Target, the helicase C-terminal domain of the movement and silencing protein TGBp1 from Indian citrus ringspot virus: PTTHRFGHSTAEFLTSLGIETYAHKPDRLTIANIFKTEPHGQVIACDLDTQQLAARHSLDYLRPCQSIGKTFKDTTILISHELNRDTLTKEIYIALTRHTNSVTILTPDAPSTSS

Starting minibinder, 74 residues: MPNISKKTLRKFRLQIAILYLKPKKKEKGLSPKTKREMKRYLRAMSKSLAEDVLKNVGDKELAEVVREYLKEIN

The site comprised a target loop bearing Ile34, Phe35 and Pro39, a helical stretch from Asp49 to His57, and the nearby Leu59, Leu78, Pro108 and Asp109. The binder lay against it mainly through its first helix. All structures and binding outcomes were computed, not measured. Each candidate was made from, and compared with, the best design so far, termed the template.

With M1V, predicted binding was essentially unchanged relative to the template. Binder Met1 had no persistent partner, and valine only grazed target Gly41, suggesting that the terminus contributed little. The edit was not kept.

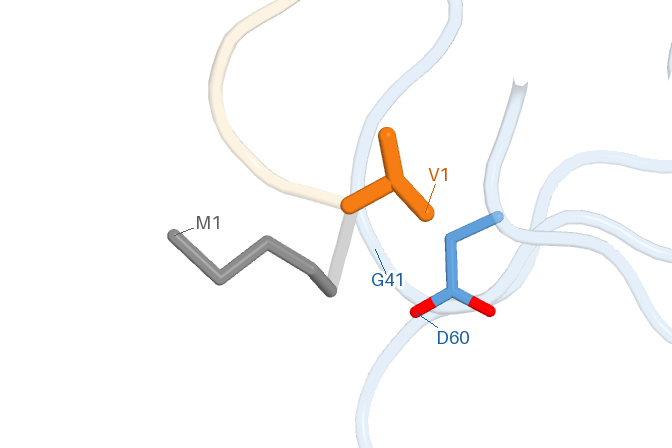
M1V beside target Gly41 and Asp60, with the old side chain in gray, the new one in orange and target residues in blue. Throughout, dashed lines are the polar contacts of just the one model drawn; the discussion ignores those that don't recur across predictions.

The next edit was Q15M, and modelled binding worsened greatly. Gln15, in the binder's first helix, had rested against target Leu53, and the methionine candidate could not be placed reliably on the target. That contact did not explain so large a loss, although the position may disfavor a long nonpolar side chain. Gln15 was retained.

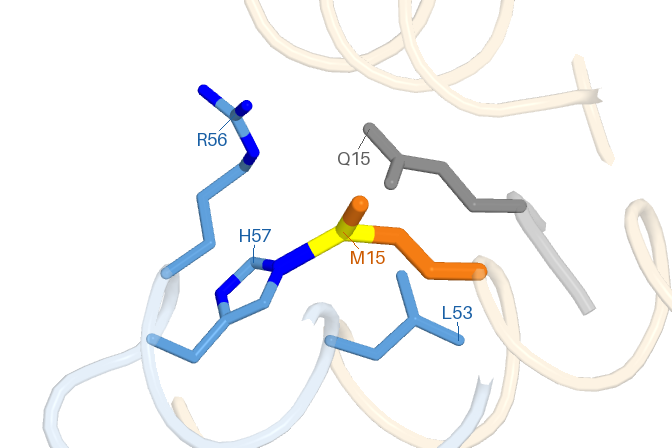
Q15M beside target Leu53, Arg56 and His57.

Prediction placed the candidate carrying M1K, F12V and Q15F far below the template, and it was discarded. No dependable complex emerged. Binder Phe12, in the first helix, had occupied a hydrophobic patch of target Leu53, Ala54, Leu59 and Leu78. Valine may have underfilled it, but its effect was inseparable from those of the other edits.

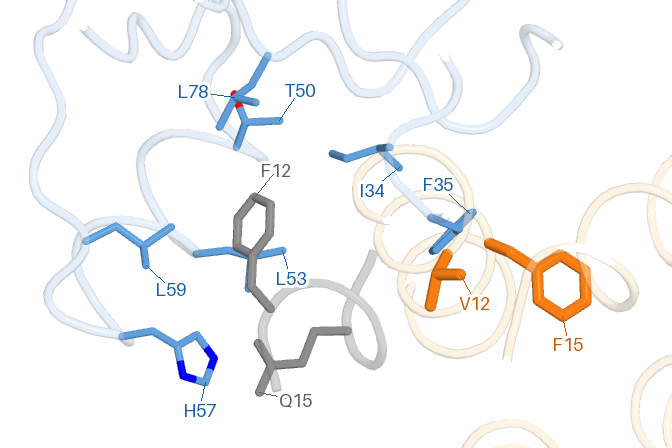
F12V and Q15F laid onto the earlier design's pose, near target Ile34, Leu53, His57, Leu59 and Leu78.

As a variant of the template, T8N was predicted to be a stronger binder. Thr8, in the binder's first helix, had leaned on target His57 and Leu59. Asparagine kept the His57 contact and hydrogen-bonded to that residue's backbone, which its longer, amide-tipped side chain could presumably reach more easily. This candidate became the template.

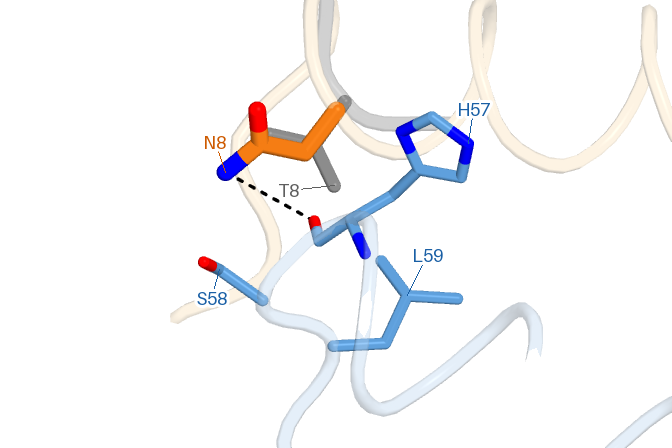
T8N beside target His57, Ser58 and Leu59.

Compared with the template, the binder carrying N8T and F12L showed a loss of computed affinity. Its placement was uncertain. N8T undid the preceding gain, and leucine offered the hydrophobic patch less surface than binder Phe12, though any added cost of F12L was not isolated. Neither edit was kept.

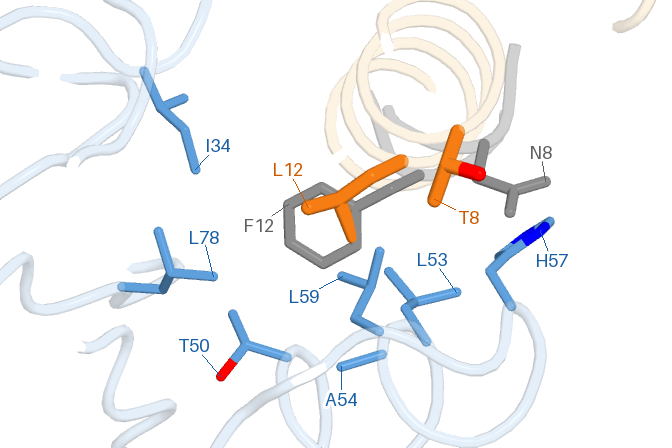
N8T and F12L among target Ile34, Leu53, Ala54, His57, Leu59 and Leu78.

With I16T, predicted affinity fell. Ile16, in the binder's first helix, had contacted target Phe35, Leu53 and Pro108, whereas threonine met only Ile34. Binder Arg13 also lost its hold on target Ile34 and Phe35. A smaller, polar side chain probably suited these nonpolar surroundings poorly, and Ile16 stayed.

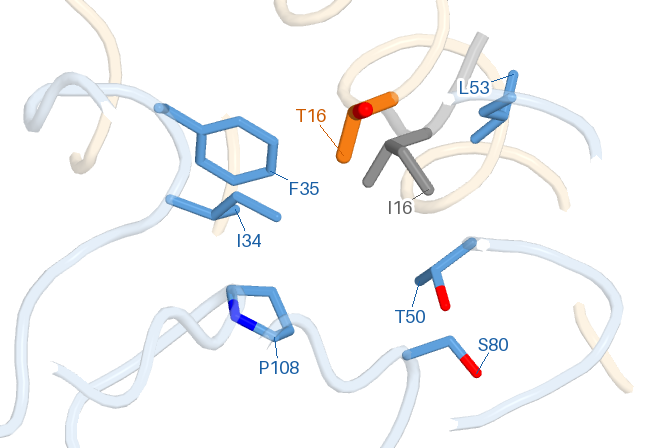
I16T among target Ile34, Phe35, Leu53 and Pro108.

For M45D, modelled binding was greatly weakened relative to the template. Met45, in a binder loop, had lain against target Phe35, and the aspartate candidate yielded no credible bound structure. Setting a charge against the aromatic ring in place of a nonpolar chain was the likely cost. The edit was dropped.

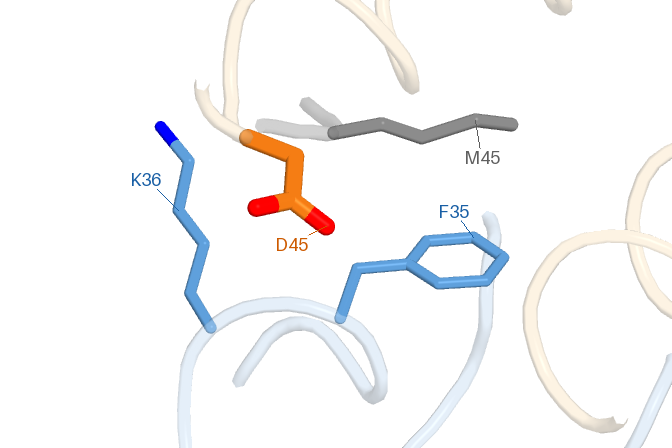
M45D laid onto the earlier design's pose, beside target Phe35 and Lys36.

K11T and R13K were examined together, and predicted binding worsened. Both lay in the binder's first helix, where position 11 touched target His57 before and after. Binder Arg13 had hydrogen-bonded to the backbone of target Ile34 and Thr37 and rested on Phe35, while lysine instead formed a salt bridge with target Glu38. Losing the branched guanidinium donor may have mattered, but R13K was not tested alone. The template stood.

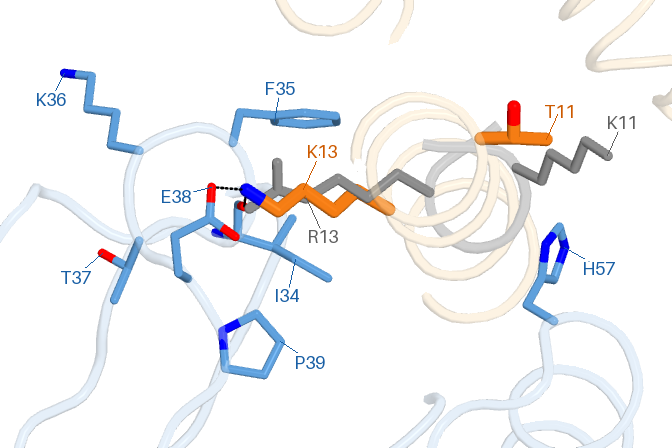
K11T and R13K near target Ile34, Phe35, Thr37, Glu38 and His57.

The calculations ranked M1S with Q15D above the template. Binder Ser1 had no lasting contact. Binder Asp15 still met target Leu53 and added a salt bridge to Arg56 and a hydrogen bond to His57. Charge complementarity was a plausible explanation, although the edits were not separated. Both were carried forward.

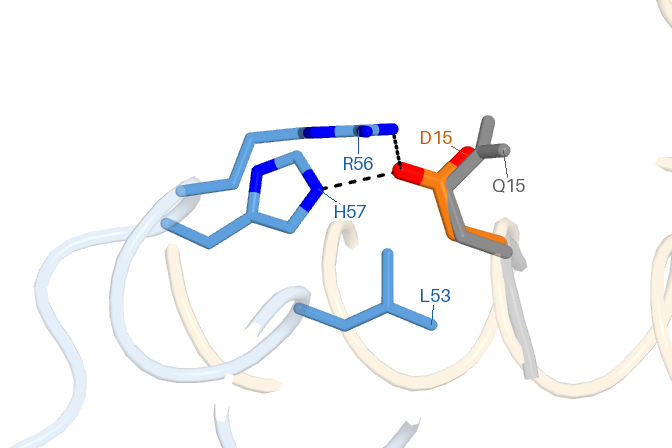
Q15D beside target Leu53, Arg56 and His57.

The candidate with K6Y and N8S was predicted to be a far weaker binder than the template. In the binder's first helix, Lys6 had formed a salt bridge with target Glu38, and Asn8 a hydrogen bond to the target's His57 backbone. Neither replacement held a contact, presumably because tyrosine lacked the charge and serine the reach. Either could have driven the loss, and both were rejected.

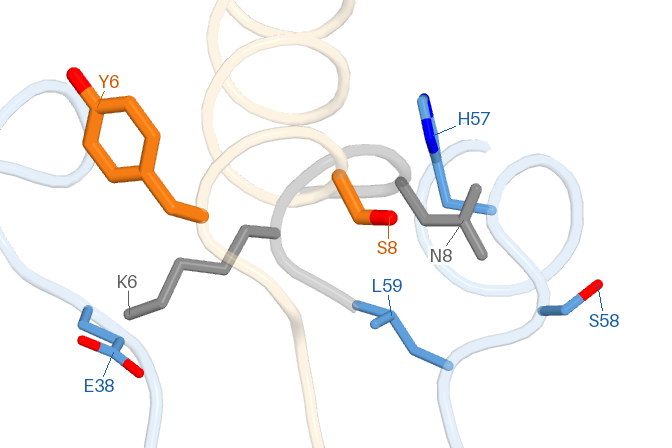
K6Y and N8S near target Glu38, His57, Ser58 and Leu59.

Relative to the template, the binder carrying A44L lost modelled affinity. Ala44, in its second helix, had brushed target Asn33, Phe35 and Lys36. Leucine lay against target Asp109, and binder Tyr41 gained a contact with target Phe35. These contacts did not clearly explain the loss, though a nonpolar group beside a carboxylate may have been unfavorable. Ala44 remained.

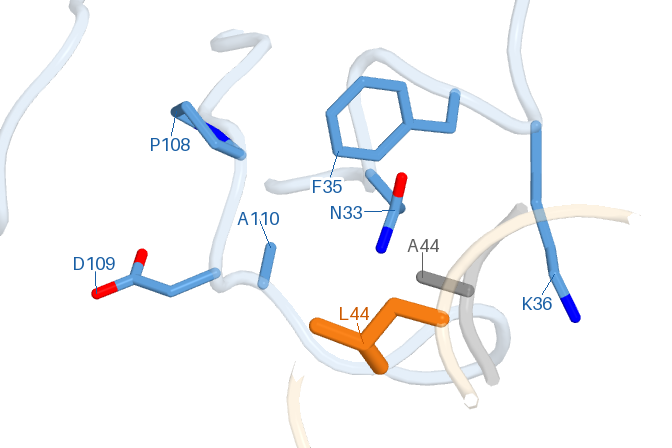
A44L near target Asn33, Phe35, Lys36 and Asp109.

With F12I, computed affinity fell sharply. Binder Phe12 had been surrounded by target Ile34, Leu53, Ala54, His57, Leu59 and Leu78, and with isoleucine no binding mode was well defined. Hydrophobicity alone thus appeared insufficient, and the pocket probably needed the size and flat shape of the ring. The edit was set aside.

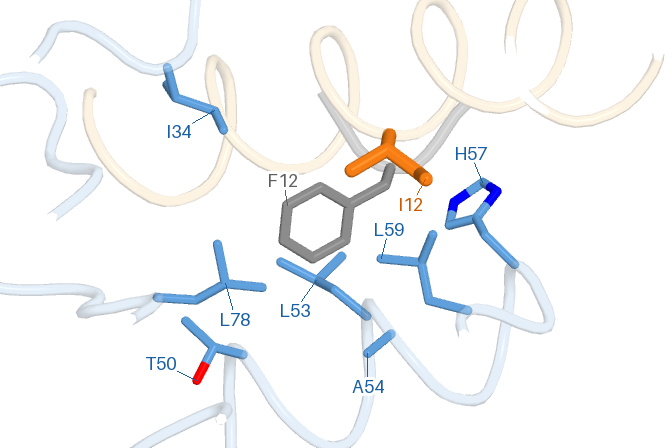
F12I among target Ile34, Leu53, Ala54, His57, Leu59 and Leu78.

For I4Q, D15Q and I16Y together, predicted binding was much weaker than in the template. Binder loop residue 4 lost target Pro39, and position 15 gave up its polar bonds to target Arg56 and His57. Binder Tyr16 touched more of the target than isoleucine had and hydrogen-bonded to the target's Ile79 backbone. These additions may have reflected crowding or simply been outweighed. None of the edits was kept.

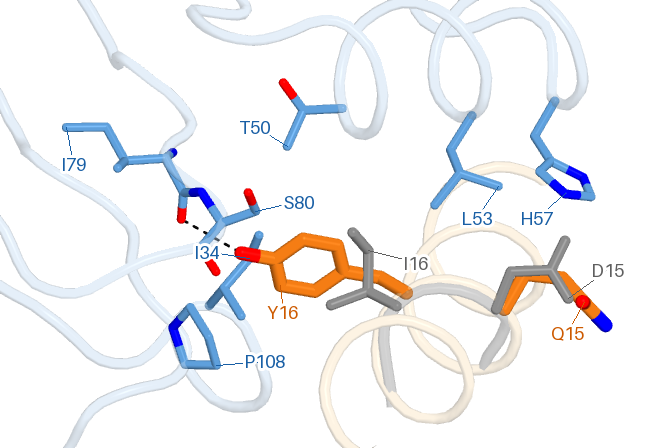
D15Q and I16Y near target Ile34, Leu53, His57, Ile79 and Pro108.

When the edit was P23R, modelled binding improved. Pro23, in the binder's first helix, had made no sustained contact. Arginine formed a salt bridge with target Asp49 and hydrogen bonds to the backbone and side chain of target Ser80. These bonds probably extended the interface, and removing proline may also have steadied the helix. This candidate became the template.

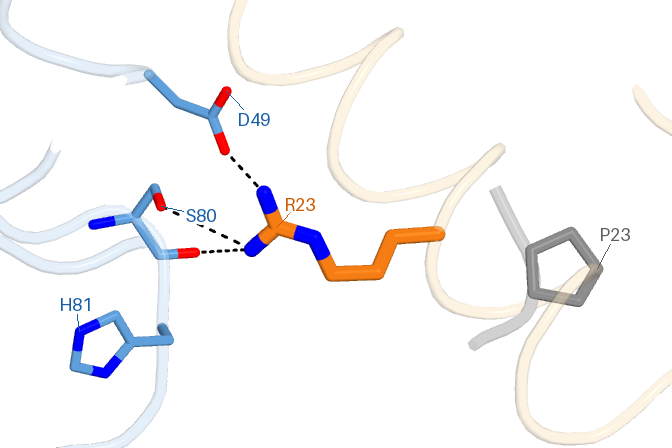
P23R, with the old binder laid onto the new pose, beside target Asp49, Ser80 and His81.

Prediction put R23K with A44E about level with the template. Binder Lys23 preserved the salt bridge to target Asp49 but not the bonds to Ser80, while binder Glu44 exchanged target Phe35 for contact with Asn33 and a salt bridge to Lys36. The effects may have cancelled, or both may have been small. The template was unchanged.

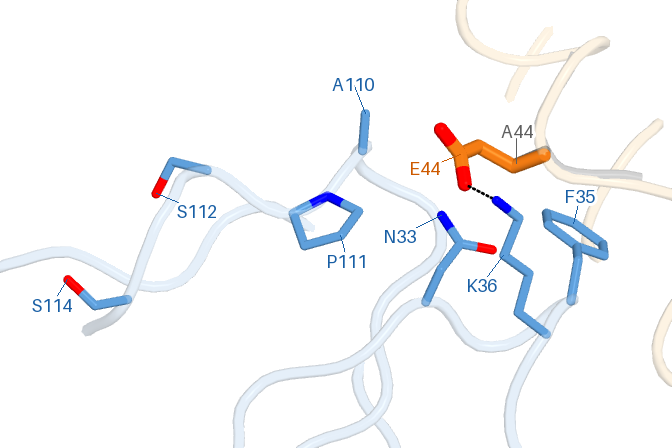
A44E near target Asn33, Phe35 and Lys36.

The candidate combining D15G, Y20W and Y41E was predicted to bind more strongly than the template. Binder Gly15 lost the bonds to target Arg56 and His57, while binder Trp20, like tyrosine, lay on target Pro108 and hydrogen-bonded to Asp109. In the binder's second helix, Glu41 kept target Pro108, gained Phe35 and hydrogen-bonded to Asn33 instead of Asp109. Elsewhere, binder Asn8 moved its bond to the backbone of target Ser58, and binder Lys6 lost its salt bridge. No single edit could be credited, and all three were kept.

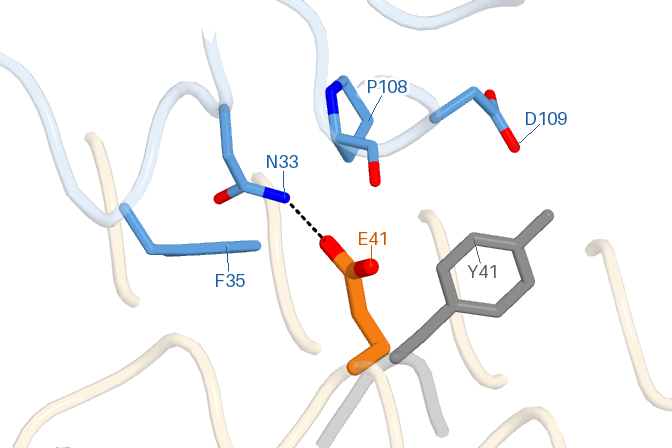
Y41E among target Asn33, Phe35, Pro108 and Asp109.

This candidate was the best overall and was predicted to bind far better than the start, from which it differed by M1S, T8N, Q15G, Y20W, P23R and Y41E.

Final sequence: SPNISKKNLRKFRLGIAILWLKRKKKEKGLSPKTKREMKRELRAMSKSLAEDVLKNVGDKELAEVVREYLKEIN

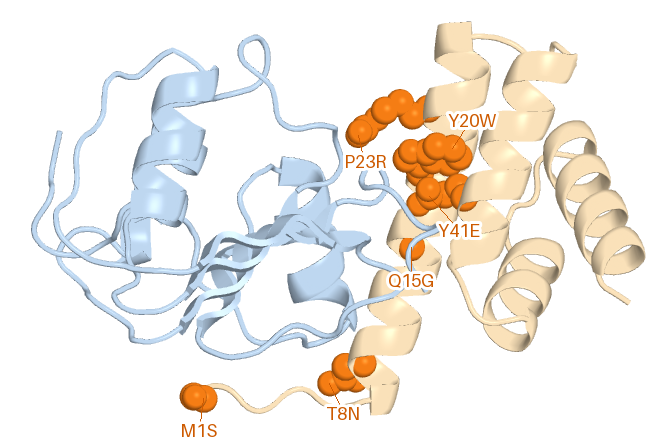
The final complex, with the target in pale blue, the binder in pale orange and side chains that differ from the start as orange spheres.

Overall, the predictions favored a binder with a nonpolar center: Phe12 in the pocket around target Leu53, Leu59 and Leu78, Ile16 between target Phe35 and Leu53, and Met45 against target Phe35. Around it they favored polar side chains with enough reach, namely binder Asn8 and probably Arg13 for the target backbone, and a positive charge at position 23 for target Asp49. Binder Trp20 and Glu41, near target Pro108, were supported only in combination. Aspartate and glycine at binder position 15 each appeared in an improved candidate, so a salt bridge there seemed dispensable. On the binder, the predictions argued against aliphatic replacements for Phe12, bulky nonpolar residues at 15, threonine at 16, leucine at 44 and aspartate at 45.